# Mutating a minibinder against intraflagellar transport protein 56

A phenylalanine on a target helix, flanked by aliphatic residues, marked the hydrophobic center of this site on intraflagellar transport protein 56 from Ecdysozoa. The binder was a helical minibinder of 92 residues. All structures and binding effects described here were predicted by computation, not measured.

Target sequence: MTTGRQCMASTFFLMKQFEDVLLYLSSVKTYFPNDDAFNFNYAQAKAATGAYAEAEETFLLIQSEKVRSDYVYLSWLARCYIMNRKARLAWELYLKMETSAESFSLLQVIANDCYKMGQFYYSAKAFDVLERLDPNPEYWEGKRGACIGLFQMIIANLEPK

Starting binder: DDDEDEDKRMLKQMKKLFEKLKKRFESSDDPDDIERVFDILEMLIELASMFRSMYKSSGDDDHHDDDESSDIYEVLSDLLDDAEDFLSEYRR

Folding the sequences together gives this model.
């Protein structure tokens, strides 16, 4: 009971902090037109406050290969892609990574966030790889759920307009 | 088992969808529609492959002596074979 309210209050406090950060960064952004460190912080603030389209654009301004290969960058960009309904691009980020604990963590992000967003094709692909790397009933169940969801979307004939 | 009955119904629907996609592919004059149908068919193939892996022909299922689980695997294998045959005609 109390723990649930404390978690909600903490989430609200963090969101308000990011909103204040975003306001400040927005006010000074013209002084940092090609600064990767600035853009990294700016994009994170945009993503944390729900502005995923703008966050994606800002992350893509970053050119440093060291930053672009860092897991914090990759995980934020992947989440932005998924929230912008671009799950394929998040999957491509995973495919470029060497197999590691970090690539496994990104798979978990893709599997779960795509599932919640109804992007079942990439959710199923991610759960399939997770289950093969670590045979776990949770991943098997996730794969089944994603496969069923994908089929239901295909049956609905995702009609082109 | 109720789950396997649901899976058999899903398989029957997959077969119907495959035939519907083939007919739409053959009857469409719109290149964008053809490409969309092709993409959906490839997704259906990957879906069927992933779903089949849950029913591997070995004793991965605790209901190993259940002919229904073996039947599901075989039906999905036949569907995948039919789909590959269809696609090979249009890739060549």
């Amino acid at each position: 009971m109390t723990t649930g309210r404390q978690c909600m209050a903490s989430t609200f406090f963090l969101m308000k902090q990011f909103e204040d950060v975003l306001l400040y960064l927005s006010s000074v952004k013209t002084y940092f037109p090609n600064d990767d460190a600035f853009n990294f912080n700016y994009a994170q603030a945009k993503a944390a406050t729900g502005a995923y389209a703008e966050a994606e654009e800002t992350f893509l301004l970053i050119q440093s290969e060291k930053v672009r290969s860092d897991y914090v960058y990759l995980s934020w960009l992947a989440r932005c892609y998924i929230m912008n309904r671009k799950a394929r691009l998040a999957w491509e980020l995973y495919l470029k990574m060497e197999t590691s604990a970090e690539s496994f963590s990104l798979l978990q992000v893709i599997a779960n966030d795509c599932y919640k967003m109804g992007q079942f094709y990439y959710s199923a692909k991610a759960f399939d790889v997770l289950e093969r790397l670590d045979p776990n009933p949770e991943y098997w169940e996730g794969k089944r759920g994603a496969c069923i969801g994908l089929f239901q979307m295909i049956i609905a004939n995702l009609e082109p307009k | 088992d109720d789950d396997e009955d649901e899976d058999k119904r899903m398989l029957k629907q997959m077969k119907k969808l495959f035939e519907k996609l083939k007919k739409r592919f053959e009857s469409s004059d719109d290149p964008d529609d053809i490409e969309r149908v092709f993409d959906i068919l490839e997704m259906l193939i990957e879906l069927a492959s992933m779903f089949r892996s849950m029913y591997k022909s070995s004793g991965d299922d605790d209901h190993h002596d259940d002919d229904e689980s073996s039947d599901i695997y075989e039906v999905l294998s036949d569907l995948l074979d039919d789909a590959e045959d269809f696609l090979s005609e249009y890739r060549r």

Binder helices 1 and 2 surrounded that phenylalanine, F151, and reached the target's Y121, W140 and R144. Each candidate was made from the best design so far, called the template. Mutated residues always belong to the binder, and their contact partners to the target.

## M10I and I40M

M10 in helix 1 lay against I148 and F151, while I40 in helix 2 grazed I154. Predicted affinity seemingly matched the template's. I10 kept both partners, and M40 reached I154 and L158, but the added nonpolar contact brought no evident gain.

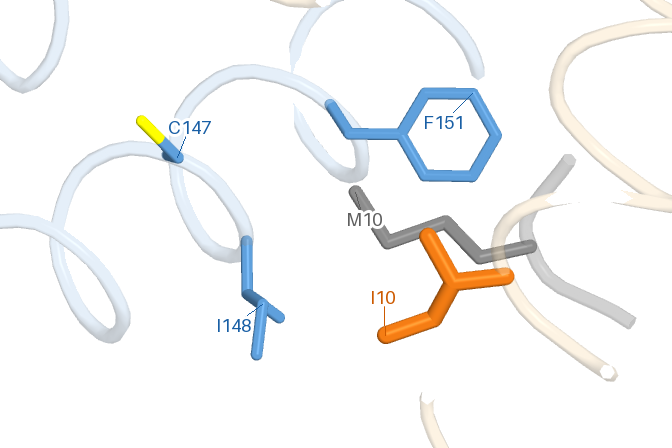
M10I beside target C147, I148 and F151, with the old side chain gray, the new one orange and target residues blue. Here and below, any dashes link polar atoms that lie close in one sampled model; only those that persist from model to model count as bonds in the text.

## Q13K and F51M

Q13 rested on F151, and F51 in helix 2 brushed R144 and C147. The pair was predicted to be neutral for affinity. K13 still met F151, plausibly through its hydrocarbon stem, and M51 settled against C147.

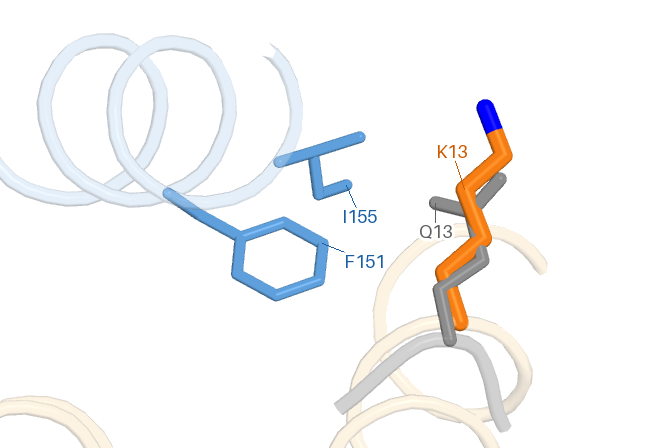
Q13K with target F151 and I155.

## D3P and L44V

D3, early in helix 1, only skimmed R144, whereas L44 in helix 2 contacted F151. The computed call was that binding stayed flat. P3 remained marginal, and V44 met I154 instead, perhaps trading one hydrophobic contact for an equivalent one.

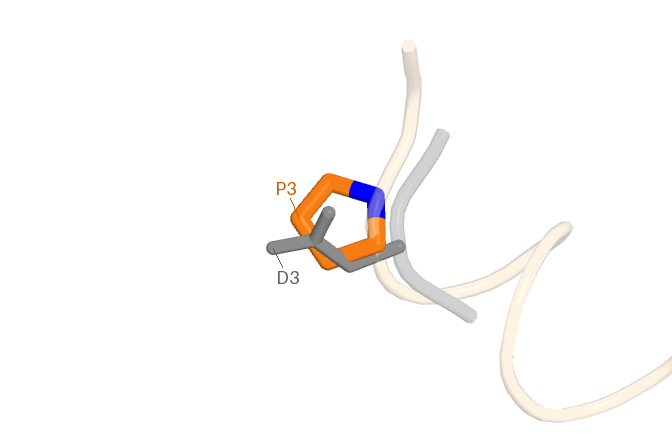
D3P, with no target residue near enough to draw.

## M10Y and R24V

M10 touched I148 and F151, and R24 in helix 1 had no lasting partner. Against the template, this candidate was predicted to bind more weakly. Y10 kept both contacts and added a hydrogen bond to Q152, while V24 made none. The contacts did not explain the loss.

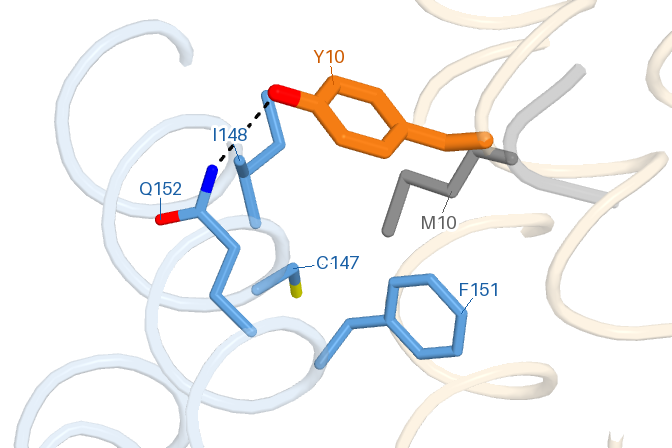
M10Y with target C147, I148, F151 and Q152.

## K20A and L47M

K20 in helix 1 had no stable contact, while L47 in helix 2 nestled against C147, L150 and F151. Modelled affinity appeared unchanged. A20 grazed L158, and M47 retained leucine's partners, as might suit a flexible nonpolar side chain of similar size.

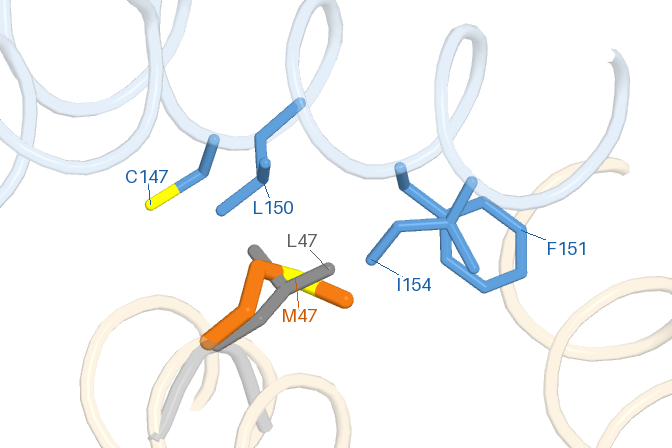
L47M with target C147, L150, F151 and I154.

## L21I and E46D

L21 in helix 1 lacked a steady partner. E46 in helix 2 leaned on Y121, hydrogen-bonded to it and formed a salt bridge with K125. These mutations enhanced predicted affinity, and the candidate became the template.

The shorter D46 kept its Y121 interactions but lost the salt bridge. I21 reached L158, and binder residues L17 and I40 gained contacts with F151 and N157, respectively. Closer seating along that target helix may have helped, although neither mutation was tested alone.

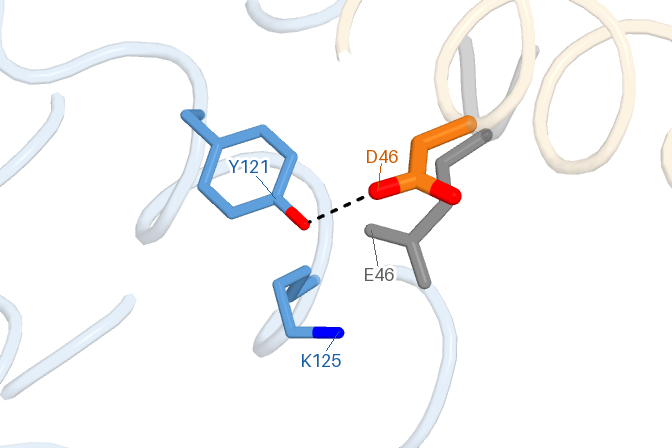
E46D with target Y121 and K125.

## E6D and M54F

E6 in helix 1 formed a salt bridge with R144, and M54 in helix 2 lay on W140, K143 and R144. The prediction was for level binding. D6 lost the bridge, while F54 kept methionine's partners, suggesting room for a ring there.

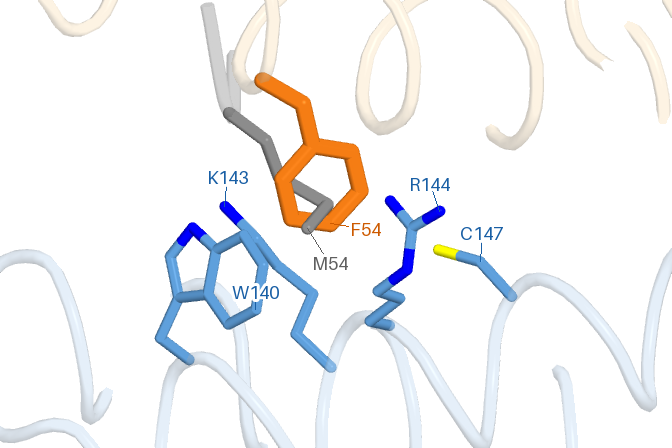
M54F with target W140, K143, R144 and C147.

## L47Y and M54F

L47 sat among C147, L150, F151 and I154, and M54 covered W140, K143 and R144. This candidate was predicted to bind far more weakly than the template, and no reliable binding arrangement emerged. Since M54F had just been tolerated, L47Y was the likelier cause: a bulky ring with a hydroxyl probably did not fit this hydrophobic patch.

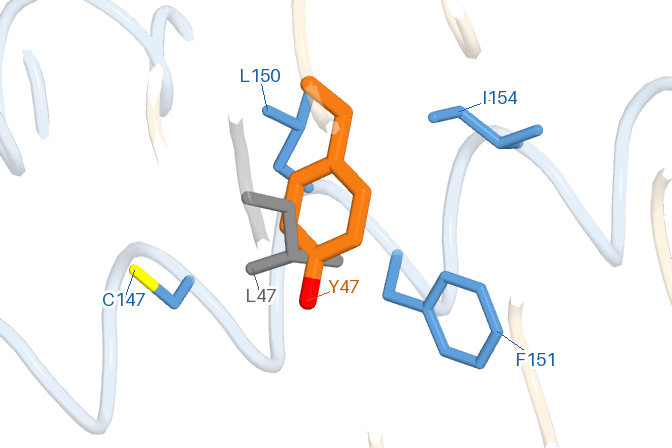
L47Y with target C147, L150, F151 and I154.

## D7E and M50L

D7 in helix 1 paired with the charge of R144, while M50 in helix 2 spanned A124, K125 and D128. Computed affinity was seemingly lower. E7 preserved the salt bridge, but L50 touched only K125, and the binder's L17 left F151. Leucine's shorter reach may have left this surface poorly covered.

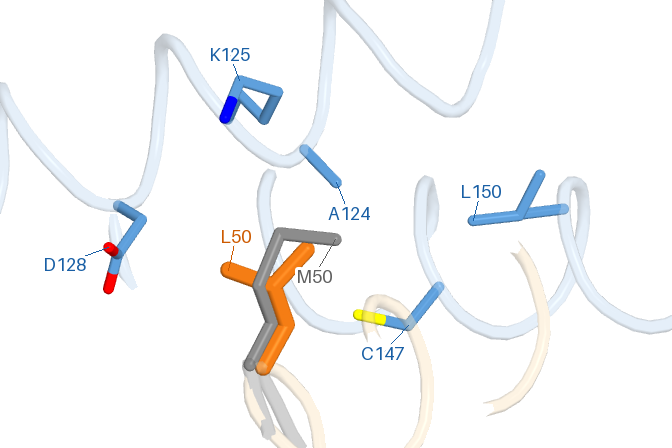
M50L with target A124, K125, D128, C147 and L150.

## M10L and R24M

M10 contacted I148 and F151, and R24 by now hydrogen-bonded to the backbone of L158. The mutations sharply reduced predicted affinity. L10 retained only F151, and M24 touched L158 but could not supply the hydrogen bond. Binder residues D3, I21 and I40 also lost packing, suggesting a wider loosening that could not be assigned to either mutation alone.

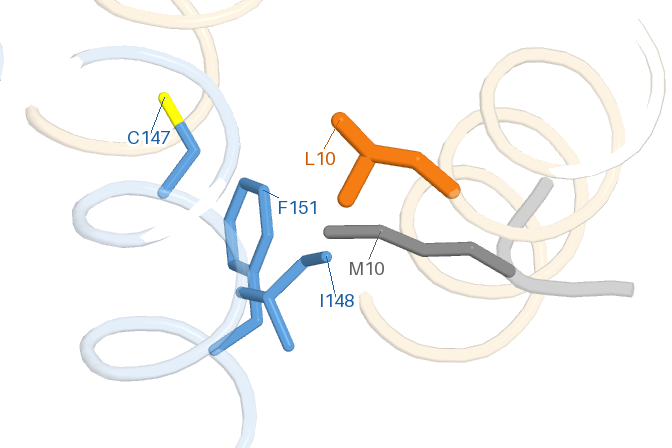
M10L with target C147, I148 and F151.

## K20R and L47A

K20 rested on L158, and L47 covered C147, L150, F151 and I154. The modelled verdict was that binding went down. R20 only brushed L158 and E159, and A47 reached just L150. A methyl group probably underfilled the space that leucine and methionine had occupied.

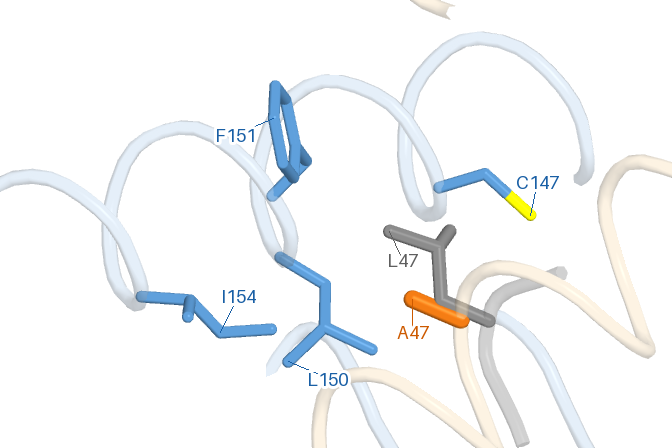
L47A with target C147, L150, F151 and I154.

## E6T and L44I

E6 bridged to R144, while L44 now barely reached I154. Relative to the template, weaker binding was predicted. T6 lost the bridge, and I44 pressed against I154. An earlier candidate had lost that bridge harmlessly, so losses elsewhere may have mattered more: the binder's L17, R24 and I40 gave up interactions with F151, L158 and N157, respectively.

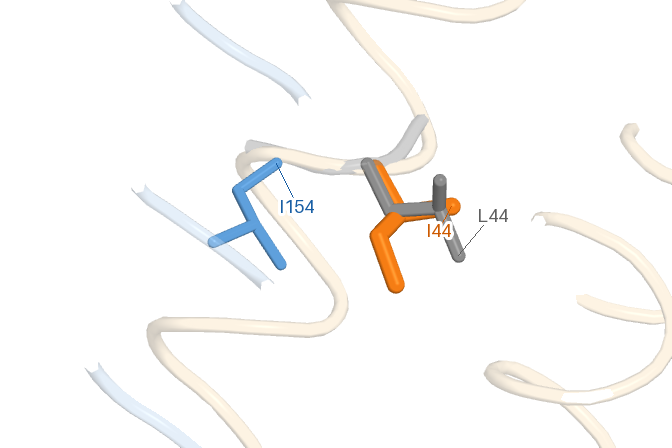
L44I with target I154.

## R9K and S69D

Neither R9 in helix 1 nor S69 in helix 3 consistently touched the target. Predicted affinity seemed the same. K9 and D69 also found no partners, which probably explained the indifference.

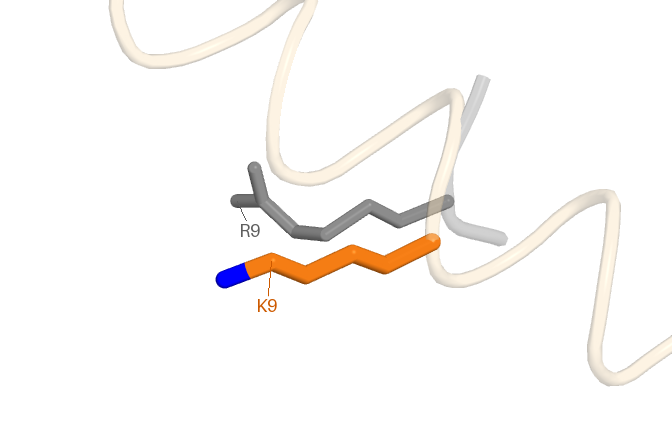
R9K, with no target residue within drawing range.

## M50W and M54L

M50 lay across A124, K125 and D128, and M54 across W140, K143 and R144. The pair raised predicted affinity, and this candidate became the template.

W50 kept methionine's partners and added Y121 and L150, so its broad indole ring bridged two target helices. L54 preserved the old packing and made a backbone hydrogen bond with W140. Wider coverage at position 50 was a plausible explanation, consistent with the loss in the M50L candidate, but M54L may have contributed.

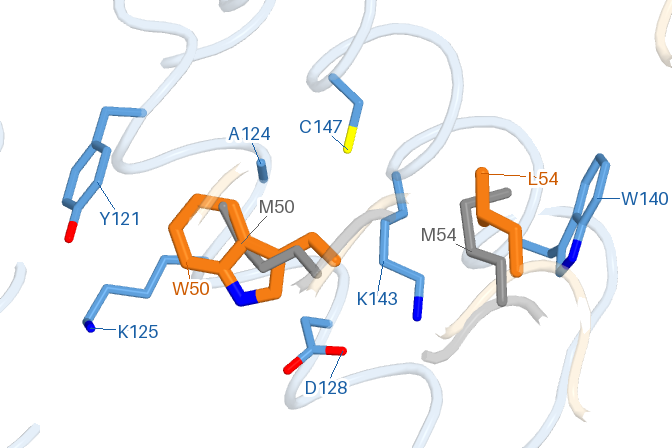
M50W and M54L with target Y121, A124, K125, D128, W140, K143 and C147.

## D3Y and I40E

D3 now contacted R144, including through a backbone hydrogen bond, but sat near the like-charged E141. I40 touched N157 and L158. The computed call was flat binding. Y3 shed the charge and lay against W140 and R144, while E40 kept isoleucine's partners and hydrogen-bonded to N157. Losing the hydrogen bond to R144, and the binder's W50 contact with L150, may have offset these gains.

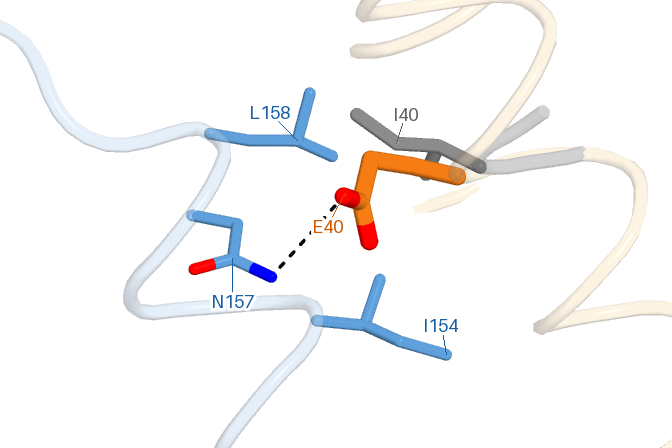
I40E with target I154, N157 and L158.

## L17A and M43I

L17 in helix 1 contacted F151, I154 and L158, and M43 in helix 2 spanned Y121 and I154. The candidate was predicted to bind much more weakly than the template, with no dependable placement on the target. Alanine may have left a hydrophobic gap, and isoleucine may have lacked methionine's reach, but their effects were not separated.

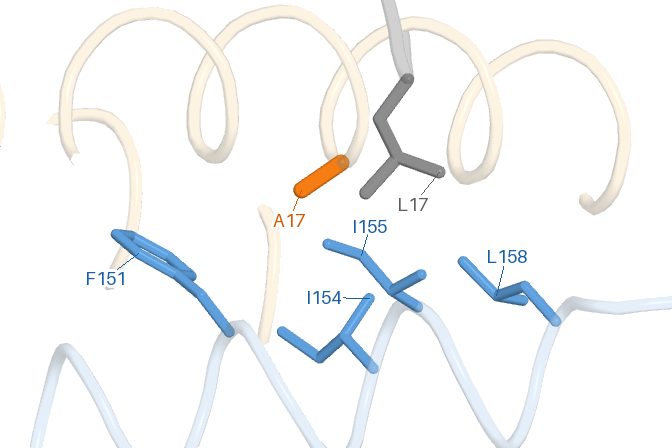
L17A with target F151, I154, I155 and L158.

## The final design

The best design overall carried L21I, E46D, M50W and M54L. It had a confidently modelled interface and was predicted to bind far better than the starting binder.

Final binder: DDDEDEDKRMLKQMKKLFEKIKKRFESSDDPDDIERVFDILEMLIDLASWFRSLYKSSGDDDHHDDDESSDIYEVLSDLLDDAEDFLSEYRR

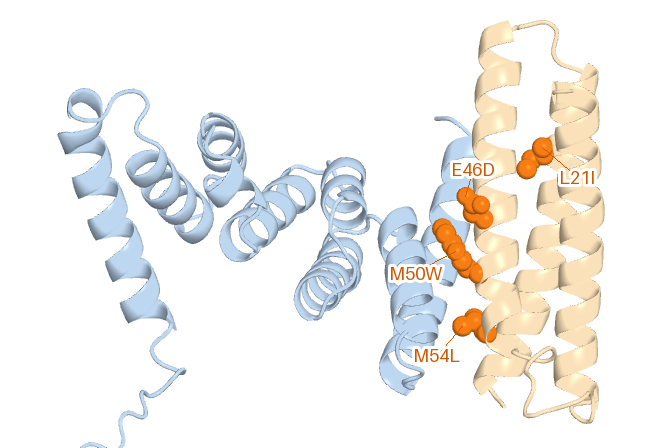
The final complex, with the target pale blue, the binder pale orange and side chains differing from the start as orange spheres.

## What this target wants

The predictions favored hydrophobic coverage of target F151 and its neighbors. Binder position 47 suited leucine or methionine, and position 10 methionine or isoleucine, with M14, L17 and M43 completing the patch. The best design placed a broad tryptophan at 50, between target Y121 and L150, and leucine at 54 against W140, where methionine and phenylalanine also fitted.

Around this core, the favored design held binder D46 against target Y121, acidic residues at 6 and 7 near R144, and I21 near L158. Binder R24 and R36 hydrogen-bonded to the backbone at L158 and N157. Positions 3, 13 and 40 tolerated varied chemistry.

The predictions argued against tyrosine or alanine at 47, leucine at 50, and the combinations L17A with M43I, E6T with L44I, and changes at both 10 and 24. Because mutations came in pairs, each warning about a single position remained an inference.